# Editing a nanobody against a GreA/GreB elongation factor

The target was a GreA/GreB family elongation factor from Gammaproteobacteria, and the binder was a nanobody. None of these designs was made or tested, so every structure and binding effect is a prediction.

Target sequence: MPTLNIIADTPADQERVFFSAWVLLENDKGEELLYRIMGADEFEMDKRYISLDSPLAQALLKKTFADQVQIRNEFQEIQYTVVDIQYGTEFIAD

Starting nanobody, numbered sequentially rather than by an antibody scheme: QVQLQESGGGLVQAGGSLRLSCAASERDPSIKAIGWFRQAPGREREFLAQIHWKNGRPYYAESVKDRTTISRDNAKNTVYLEMNNLNADDTGIYFCAASFRHNAREAEDYNYWGQGTQVTVSS

In silico complex, binder last:
């Protein structure tokens, strides 16, 4: 039996962002944003889901608490800080 | 409104350590982070560390991360700062502060400030 520590909703390293993570972010204006990284076929099931292949999800992969990511397009540049990471069907708010 | 009270300052010999306490008067759900700063004479306040109020995760200024620890005791609403291997450049007034932001790495990000506690490192 292979030693697989990654389960669909509970990977072995829950302090880093992977597929299916709920990620709470704070932008450079202090606003909270909550997303879940899901597959391209699943992102329309919940307004908070973002596709794994989106620029934001790609920037967030493997990031941990307090890591910062910067998303730039031709019009603006937004910085996000990772505040919290959770795995499971629902995000548990404070 | 929350009030912050620092303690633990005083005279320390070079090479020694400090351990400061920051007692918060209450749990305030609007506060997301507690930070420590210091101010040497004639200088601006310098960020040292923050700790996230709810999850306890720390973040340190690069200049001090190798000798500094921030921690909390939720039962006492108290945050601690420990710093080792002190030298004369560590002399100053140490402040704790509370922020409504999760990521608060500059003094402008902090909403409430303690009165400060003096730390003096003897040569």
């Amino acid at each position: 039996m292979p030693t697989l520590n990654i389960i669909a909703d509970t990977p072995a390293d829950q302090e880093r962002v992977f597929f299916s993570a709920w990620v709470l972010l704070e932008n450079d204006k202090g606003e909270e944003l909550l997303y879940r990284i899901m597959g391209a076929d699943e992102f329309e099931m919940d307004k908070r889901y973002i596709s794994l292949d989106s620029p934001l999800a790609q920037a967030l992969l493997k990031k941990t608490f307090a890591d910062q990511v910067q998303i730039r397009n031709e019009f603006q540049e937004i910085q996000y800080t990772v505040v919290d990471i959770q795995y499971g069907t629902e995000f548990i708010a404070d | 409104q929350v009030q912050l009270q620092e303690s633990g300052g005083g005279l320390v010999q070079a090479g020694g350590s400090l351990r400061l306490s920051c007692a918060a008067s209450e749990r305030d759900p609007s506060i997301k982070a507690i930070g420590w700063f210091r101010q040497a004479p004639g200088r601006e306040r310098e960020f040292l560390a923050q700790i996230h109020w709810k999850n306890g995760r720390p973040y340190y200024a690069e200049s001090v991360k190798d000798r500094t620890t921030i921690s909390r005791d939720n039962a006492k609403n108290t945050v601690y700062l420990e710093m080792n291997n002190l030298n004369a450049d560590d002399t100053g007034i140490y402040f704790c502060a509370a922020s409504f932001r999760h990521n608060a790495r500059e003094a402008e990000d902090y909403n409430y400030w303690g009165q400060g506690t003096q730390v003096t490192v003897s040569s």

The starting design sat on the target through two loops. CDR2 lay against target Phe65, Glu15 and Asp94, while CDR3 made backbone hydrogen bonds to the strand carrying target Glu26 and touched several neighbours. Each candidate edited the best nanobody so far, called the reference.

## 1. Positions 101 and 102

The first candidate changed arginine 101 to glutamine and histidine 102 to asparagine in CDR3. The arginine had hydrogen-bonded to the backbone of target Asp28, and the histidine to target Glu26 and Glu32. After these edits, the binder was predicted to hold on far more loosely than the reference. No reliable pose emerged to show which edit mattered.

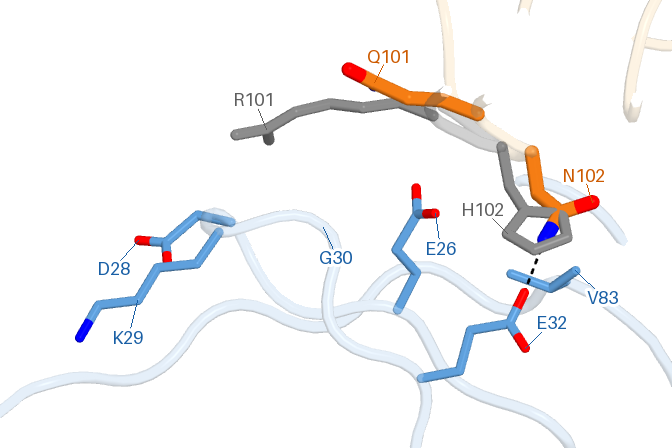
Arginine 101 to glutamine and histidine 102 to asparagine, with old side chains gray, new ones orange, and target residues including Glu26, Asp28 and Glu32 blue. Here and below, any dashes link polar atoms that lie close in one sampled model; the text follows the consensus of the predictions, so the two can differ.

## 2. Position 102

Histidine 102 to isoleucine came alone, replacing a ring that also rested on target Val83. In this variant, predicted recognition of the target was far poorer. The binder could not be placed with confidence, but a purely hydrophobic side chain probably suited the nearby glutamates badly.

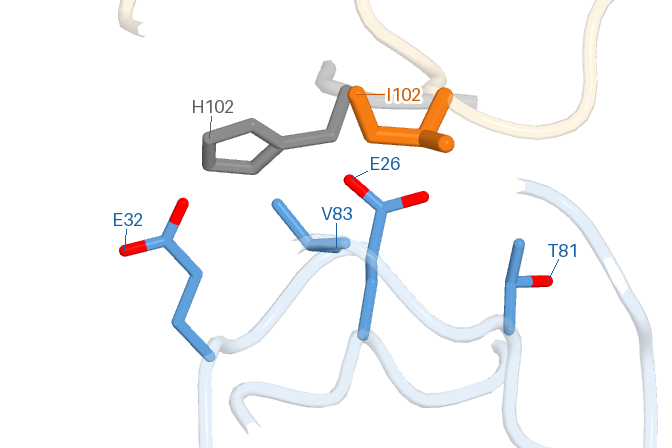
Histidine 102 to isoleucine, with target Glu26, Glu32 and Val83.

## 3. Positions 57 and 105

Arginine 57 to leucine in CDR2 accompanied arginine 105 to phenylalanine in CDR3. Arg57 had lain on target Phe65 and formed a salt bridge with Glu15, while Arg105 had hydrogen-bonded to the backbone of target Ala66. When both edits were applied, contact was expected to weaken sharply. The pose was uncertain, though losing two positive charges against an acidic target plausibly hurt.

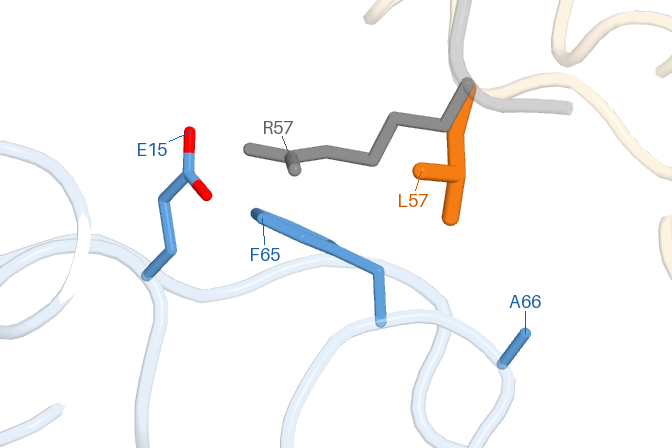
Arginine 57 to leucine, with target Glu15 and Phe65.

## 4. Positions 32 and 57

Next came lysine 32 to phenylalanine, at a CDR1 position that grazed target Glu32, and arginine 57 to serine, at the bridge to target Glu15. With these edits, the modelled association deteriorated badly. There was no dependable pose, and again two positive charges had gone.

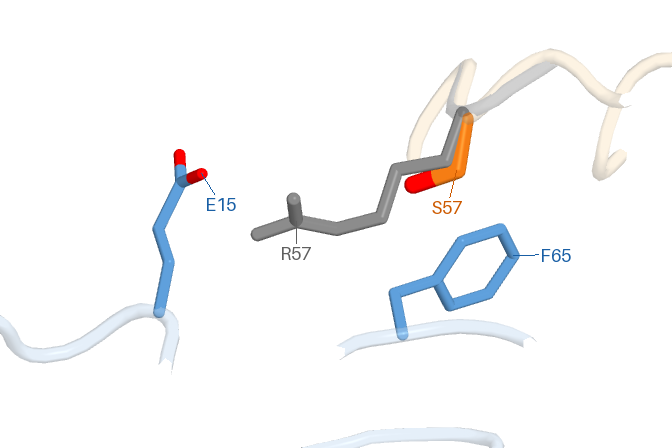
Arginine 57 to serine, laid onto the earlier pose beside target Glu15 and Phe65.

## 5. Positions 55 and 105

This candidate combined asparagine 55 to aspartate with arginine 105 to aspartate. Asn55, in CDR2, had brushed target Phe65 and Val83, and Arg105 had bonded to target Ala66. The complex was predicted to bind far less tightly than the reference. Its geometry was unresolved, but the acidic surface may have repelled the new carboxylates.

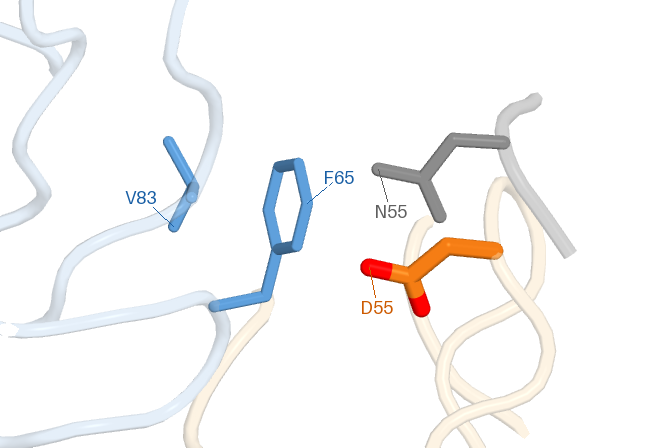
Asparagine 55 to aspartate, with target Phe65 and Val83.

## 6. Positions 52 and 54

Histidine 52 to glutamine and lysine 54 to arginine changed CDR2 residues resting on target Phe65 and Asp94, respectively. After these edits, the binder was predicted to hold on more tightly, and it became the reference.

Gln52 only grazed target Val83, and binder Arg57 lost its packing against Glu15 but kept the salt bridge. Arg54, however, formed salt bridges with target Asp84 and Asp94, hydrogen-bonded to the Ile92 backbone, and lay against Leu24 and Phe91. Arginine's broad guanidinium group can serve several partners at once, which may explain the gain, although neither edit was tried alone.

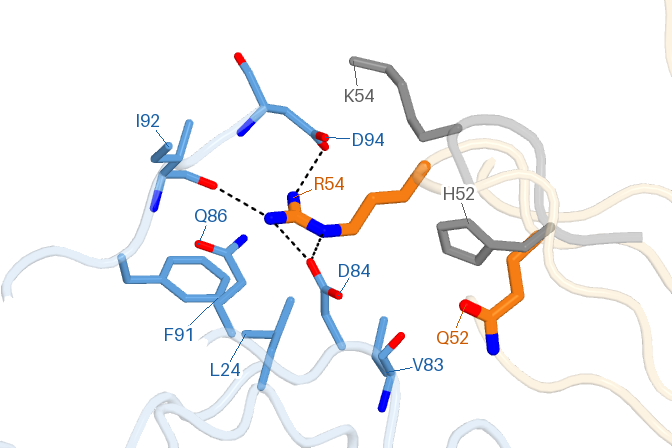
Histidine 52 to glutamine and lysine 54 to arginine, with target Val83, Asp84, Ile92 and Asp94.

## 7. Positions 54 and 57

Arginine 54 to asparagine and arginine 57 to phenylalanine replaced the partners of target Asp84, Asp94 and Glu15. In this variant, computed recognition was far poorer. No convincing pose appeared, perhaps because neither neutral replacement could form those salt bridges.

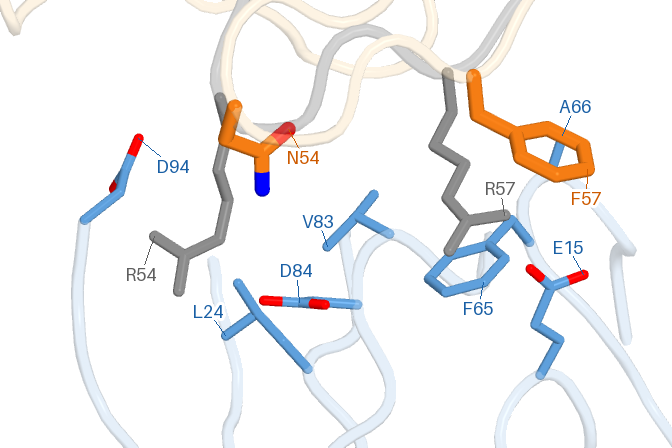
Arginine 54 to asparagine and arginine 57 to phenylalanine, with target Glu15, Asp84 and Asp94.

## 8. Positions 59 and 105

Tyrosine 59 to phenylalanine in CDR2 joined arginine 105 to alanine. The tyrosine had lightly touched target Ala66, and the arginine had bonded to its backbone. When these edits were applied, contact was expected to weaken. Neither new residue kept a steady contact, a loss that apparently outweighed a new salt bridge from binder Lys32 to target Glu32.

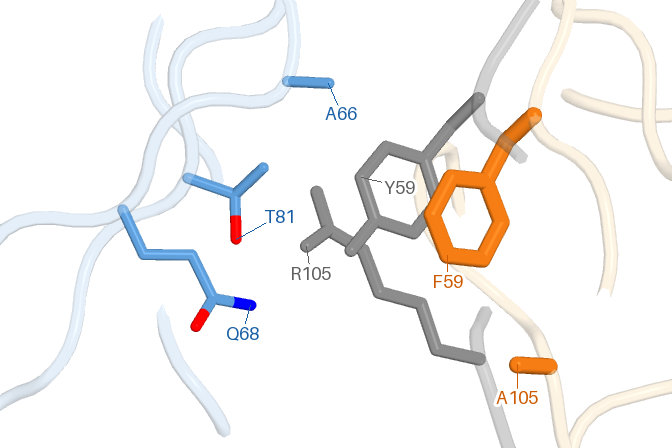
Tyrosine 59 to phenylalanine and arginine 105 to alanine, with target Ala66 and Gln68.

## 9. Positions 54 and 55

Arginine 54 to phenylalanine changed the partner of target Asp84 and Asp94, and asparagine 55 to glutamine changed a residue now bonded to the backbone of target Val83. With this pair, the modelled association seemed to deteriorate.

Phe54 merely leaned on target Asp94, and Gln55 on Val83 and Asp84. Binder Lys32 and Gln52 gained polar contacts, but Arg57 lost its bridge to target Glu15. The missing CDR2 salt bridges were a likely cause.

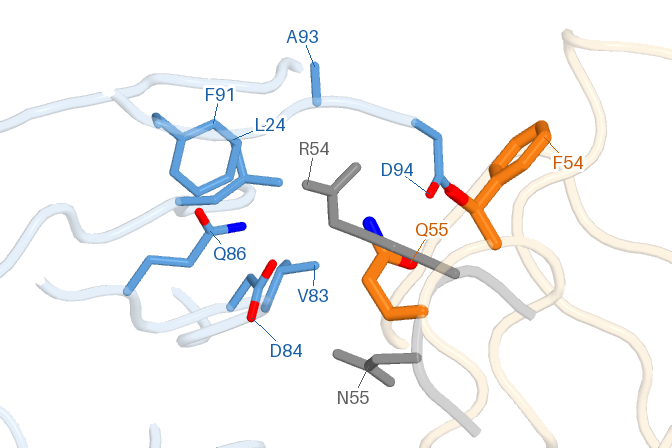
Arginine 54 to phenylalanine and asparagine 55 to glutamine, with target Val83, Asp84 and Asp94.

## 10. Positions 101 and 102

Arginine 101 to glutamate and histidine 102 to tyrosine altered the residues bonded to target Asp28, Glu26 and Glu32. The complex was computed to bind far less tightly than the reference. The pose was unreliable, so repulsion of the glutamate and crowding by the tyrosine remained guesses.

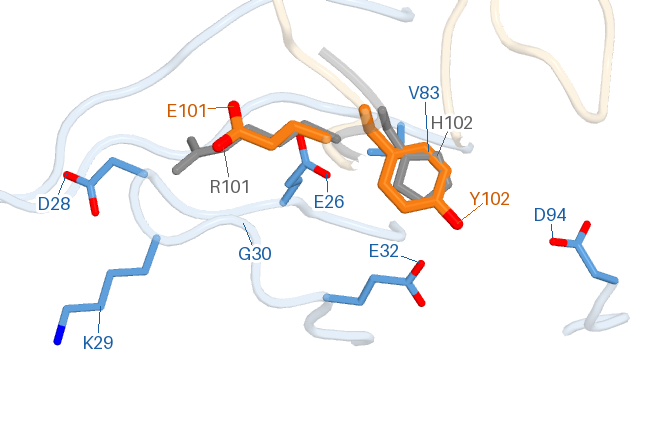
Arginine 101 to glutamate and histidine 102 to tyrosine, laid onto the earlier pose beside target Glu26, Asp28 and Glu32.

## 11. Positions 59 and 103

Tyrosine 59 to lysine, beside target Ala66, came with asparagine 103 to aspartate in CDR3. Asn103 had rested on target Thr81 and made a backbone hydrogen bond to Glu26. After these edits, the predicted hold was far looser.

Those contacts survived, and Asp103 added a hydrogen bond to target Gln68, while binder Arg105 lost its bond to Ala66. Such modest changes did not explain so large a drop.

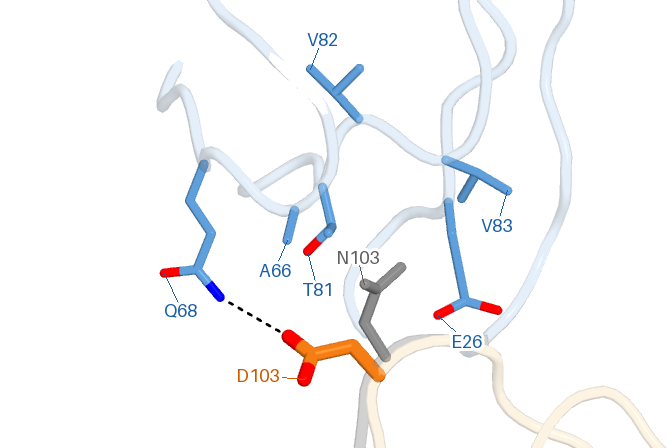
Asparagine 103 to aspartate, with target Glu26, Gln68 and Thr81.

## 12. Positions 101 and 105

Arginine 101 to tryptophan and arginine 105 to histidine replaced hydrogen-bond donors to the target backbone at Asp28 and Ala66. In this variant, predicted recognition was far poorer. No clear pose formed, possibly because stiff rings could not reach where flexible arginines had.

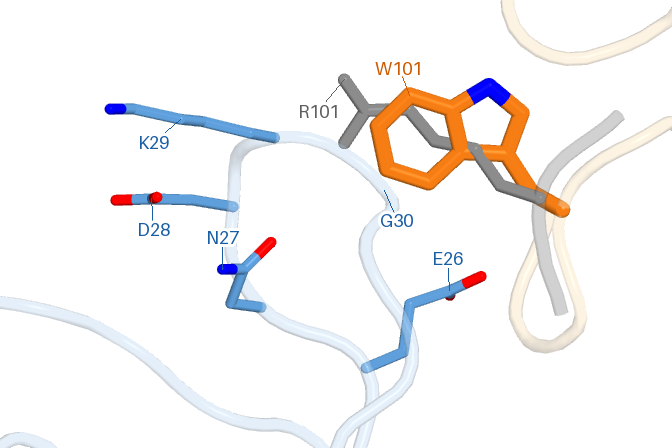
Arginine 101 to tryptophan, with target Glu26, Asp28 and Gly30.

## 13. Positions 59 and 105

Tyrosine 59 to asparagine and arginine 105 to glutamate changed both residues touching target Ala66. When they were applied, contact was expected to weaken. Neither replacement engaged the target consistently. Glutamate cannot donate a hydrogen bond to a backbone carbonyl, which may have contributed.

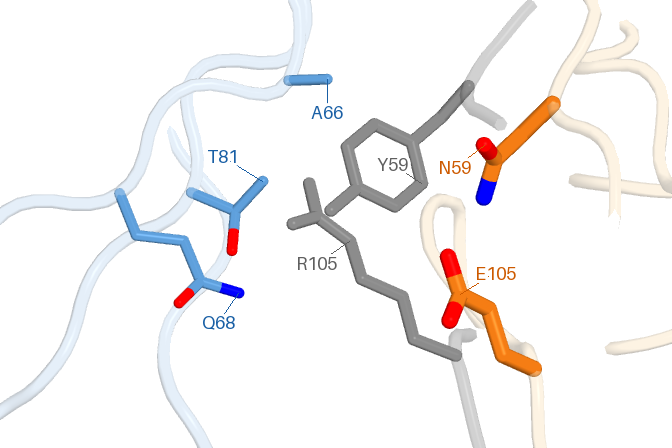
Tyrosine 59 to asparagine and arginine 105 to glutamate, with target Ala66 and Gln68.

## 14. Position 103

Asparagine 103 to tyrosine was a single edit at the residue touching target Glu26 and Thr81. With it, the modelled association improved, and this candidate became the reference.

Tyr103 kept the backbone bond to target Glu26 and covered Ala66 as well as Thr81, suggesting that a broad ring suited these small side chains. Binder Gln52 gained a hydrogen bond to the target Val83 backbone, and Asn55 one to target Asp84. The gain came even though binder Arg54 lost its bridge to Asp94 and Arg105 its bond to Ala66.

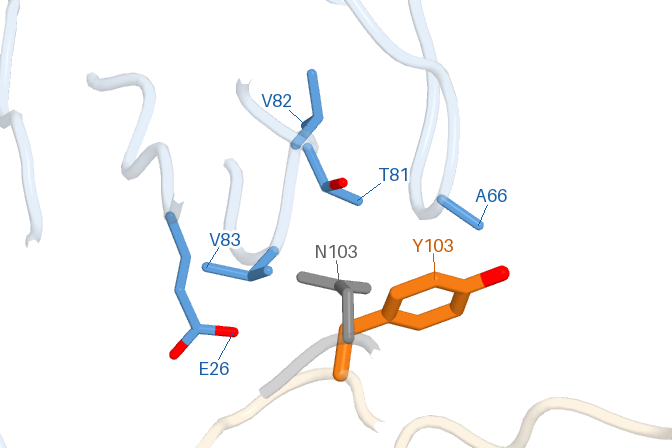
Asparagine 103 to tyrosine, with target Glu26, Ala66 and Thr81.

## 15. Positions 52 and 55

Glutamine 52 to histidine and asparagine 55 to histidine changed the residues newly bonded to target Val83 and Asp84. The complex was predicted to bind less tightly than the reference.

His55 took over the Val83 backbone bond and binder Arg105 regained Ala66, but Arg54 lost target Phe91 and Ile92, and Arg101 lost target Gly30. The two rings may have shifted how the loops sat.

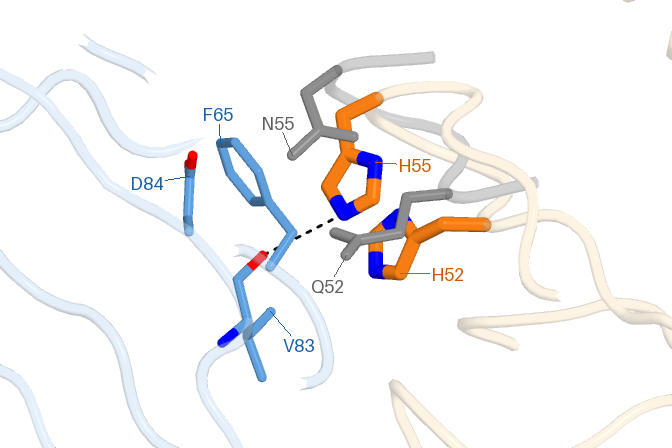
Glutamine 52 to histidine and asparagine 55 to histidine, with target Phe65, Val83 and Asp84.

## 16. Positions 52 and 101

Glutamine 52 to tyrosine, at the bond to target Val83, accompanied arginine 101 to tyrosine, whose old side chain lay along target Glu26, Asp28 and Gly30. After these edits, the binder was predicted to hold on far more loosely. It had no trustworthy pose, and either bulky ring could have disrupted a hydrogen bond to the target backbone.

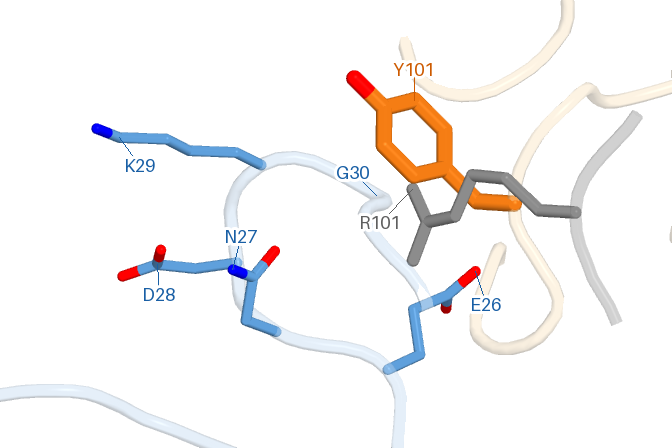
Arginine 101 to tyrosine, with target Glu26, Asp28 and Gly30.

## 17. Position 101

Arginine 101 to proline changed only that partner of target Glu26, Asp28 and Gly30. In this variant, computed recognition was poorer. Pro101 touched just Gly30, and binder Asn55 lost its bond to target Asp84, although Tyr103 gained contact with target Val83. Proline probably lacked the reach and charge this acidic turn favored.

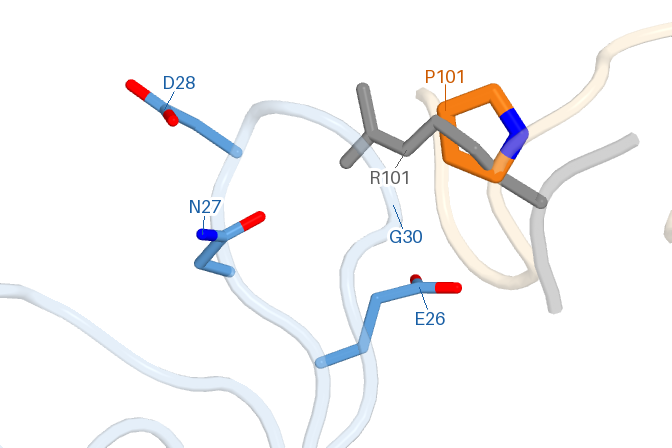
Arginine 101 to proline, with target Glu26, Asp28 and Gly30.

## 18. Positions 33 and 102

Alanine 33 to threonine, at a CDR1 position without steady target contact, came with histidine 102 to lysine. The histidine had bonded to target Glu26 and rested on Val83. When both edits were applied, contact was expected to strengthen, and both were kept.

Lys102 retained the backbone bond to target Glu26, lay across Leu24 and Val83, and formed salt bridges with Glu32 and Asp94. Binder Arg54 and Arg57 gained bridges to target Asp94 and Asp84, respectively, while Arg54 released Phe91 and Ile92 and Asn55 lost its Asp84 bond. Lysine's hydrocarbon stem and charged tip seemed well matched to a hydrophobic patch ringed by acids. Thr33 made no lasting contact, but an indirect contribution remained possible.

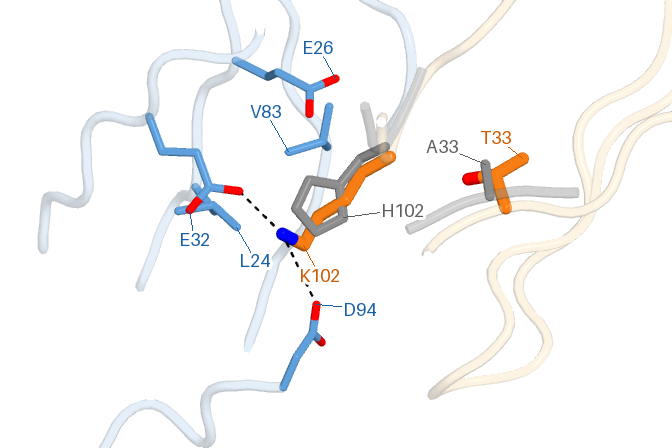
Alanine 33 to threonine and histidine 102 to lysine, with target Leu24, Glu32, Val83 and Asp94.

## What this target wants from a binder

Candidate 18 was the best design, with a confidently modelled interface and far better predicted binding than the start. It carried five new residues: Thr33, Gln52, Arg54, Lys102 and Tyr103.

Final sequence: QVQLQESGGGLVQAGGSLRLSCAASERDPSIKTIGWFRQAPGREREFLAQIQWRNGRPYYAESVKDRTTISRDNAKNTVYLEMNNLNADDTGIYFCAASFRKYAREAEDYNYWGQGTQVTVSS

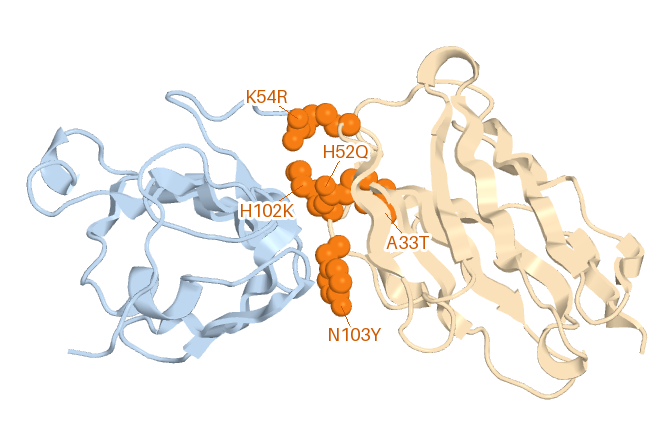
The final complex, with the target pale blue, the binder pale orange, and side chains that differ from the start as orange spheres.

The predictions favor long, positive side chains facing the target's acids: Arg54 at Asp84 and Asp94, Arg57 at Glu15 and Asp84, Arg101 at Glu26 and the following turn, and Lys102 at Glu32 and Asp94. They also favor aromatic packing, with binder Tyr103 and Tyr59 over target Phe65 and Ala66. Hydrogen bonds from the CDR3 backbone to target Glu26, and from binder Gln52 to the target Val83 backbone, complete the interface.

They disfavor removing the interface arginines, adding acidic residues to the binding loops, or putting isoleucine at 102 or proline at 101. Most edits came in pairs, so the firmest lessons concern positions 101, 102 and 103, each of which was also changed alone.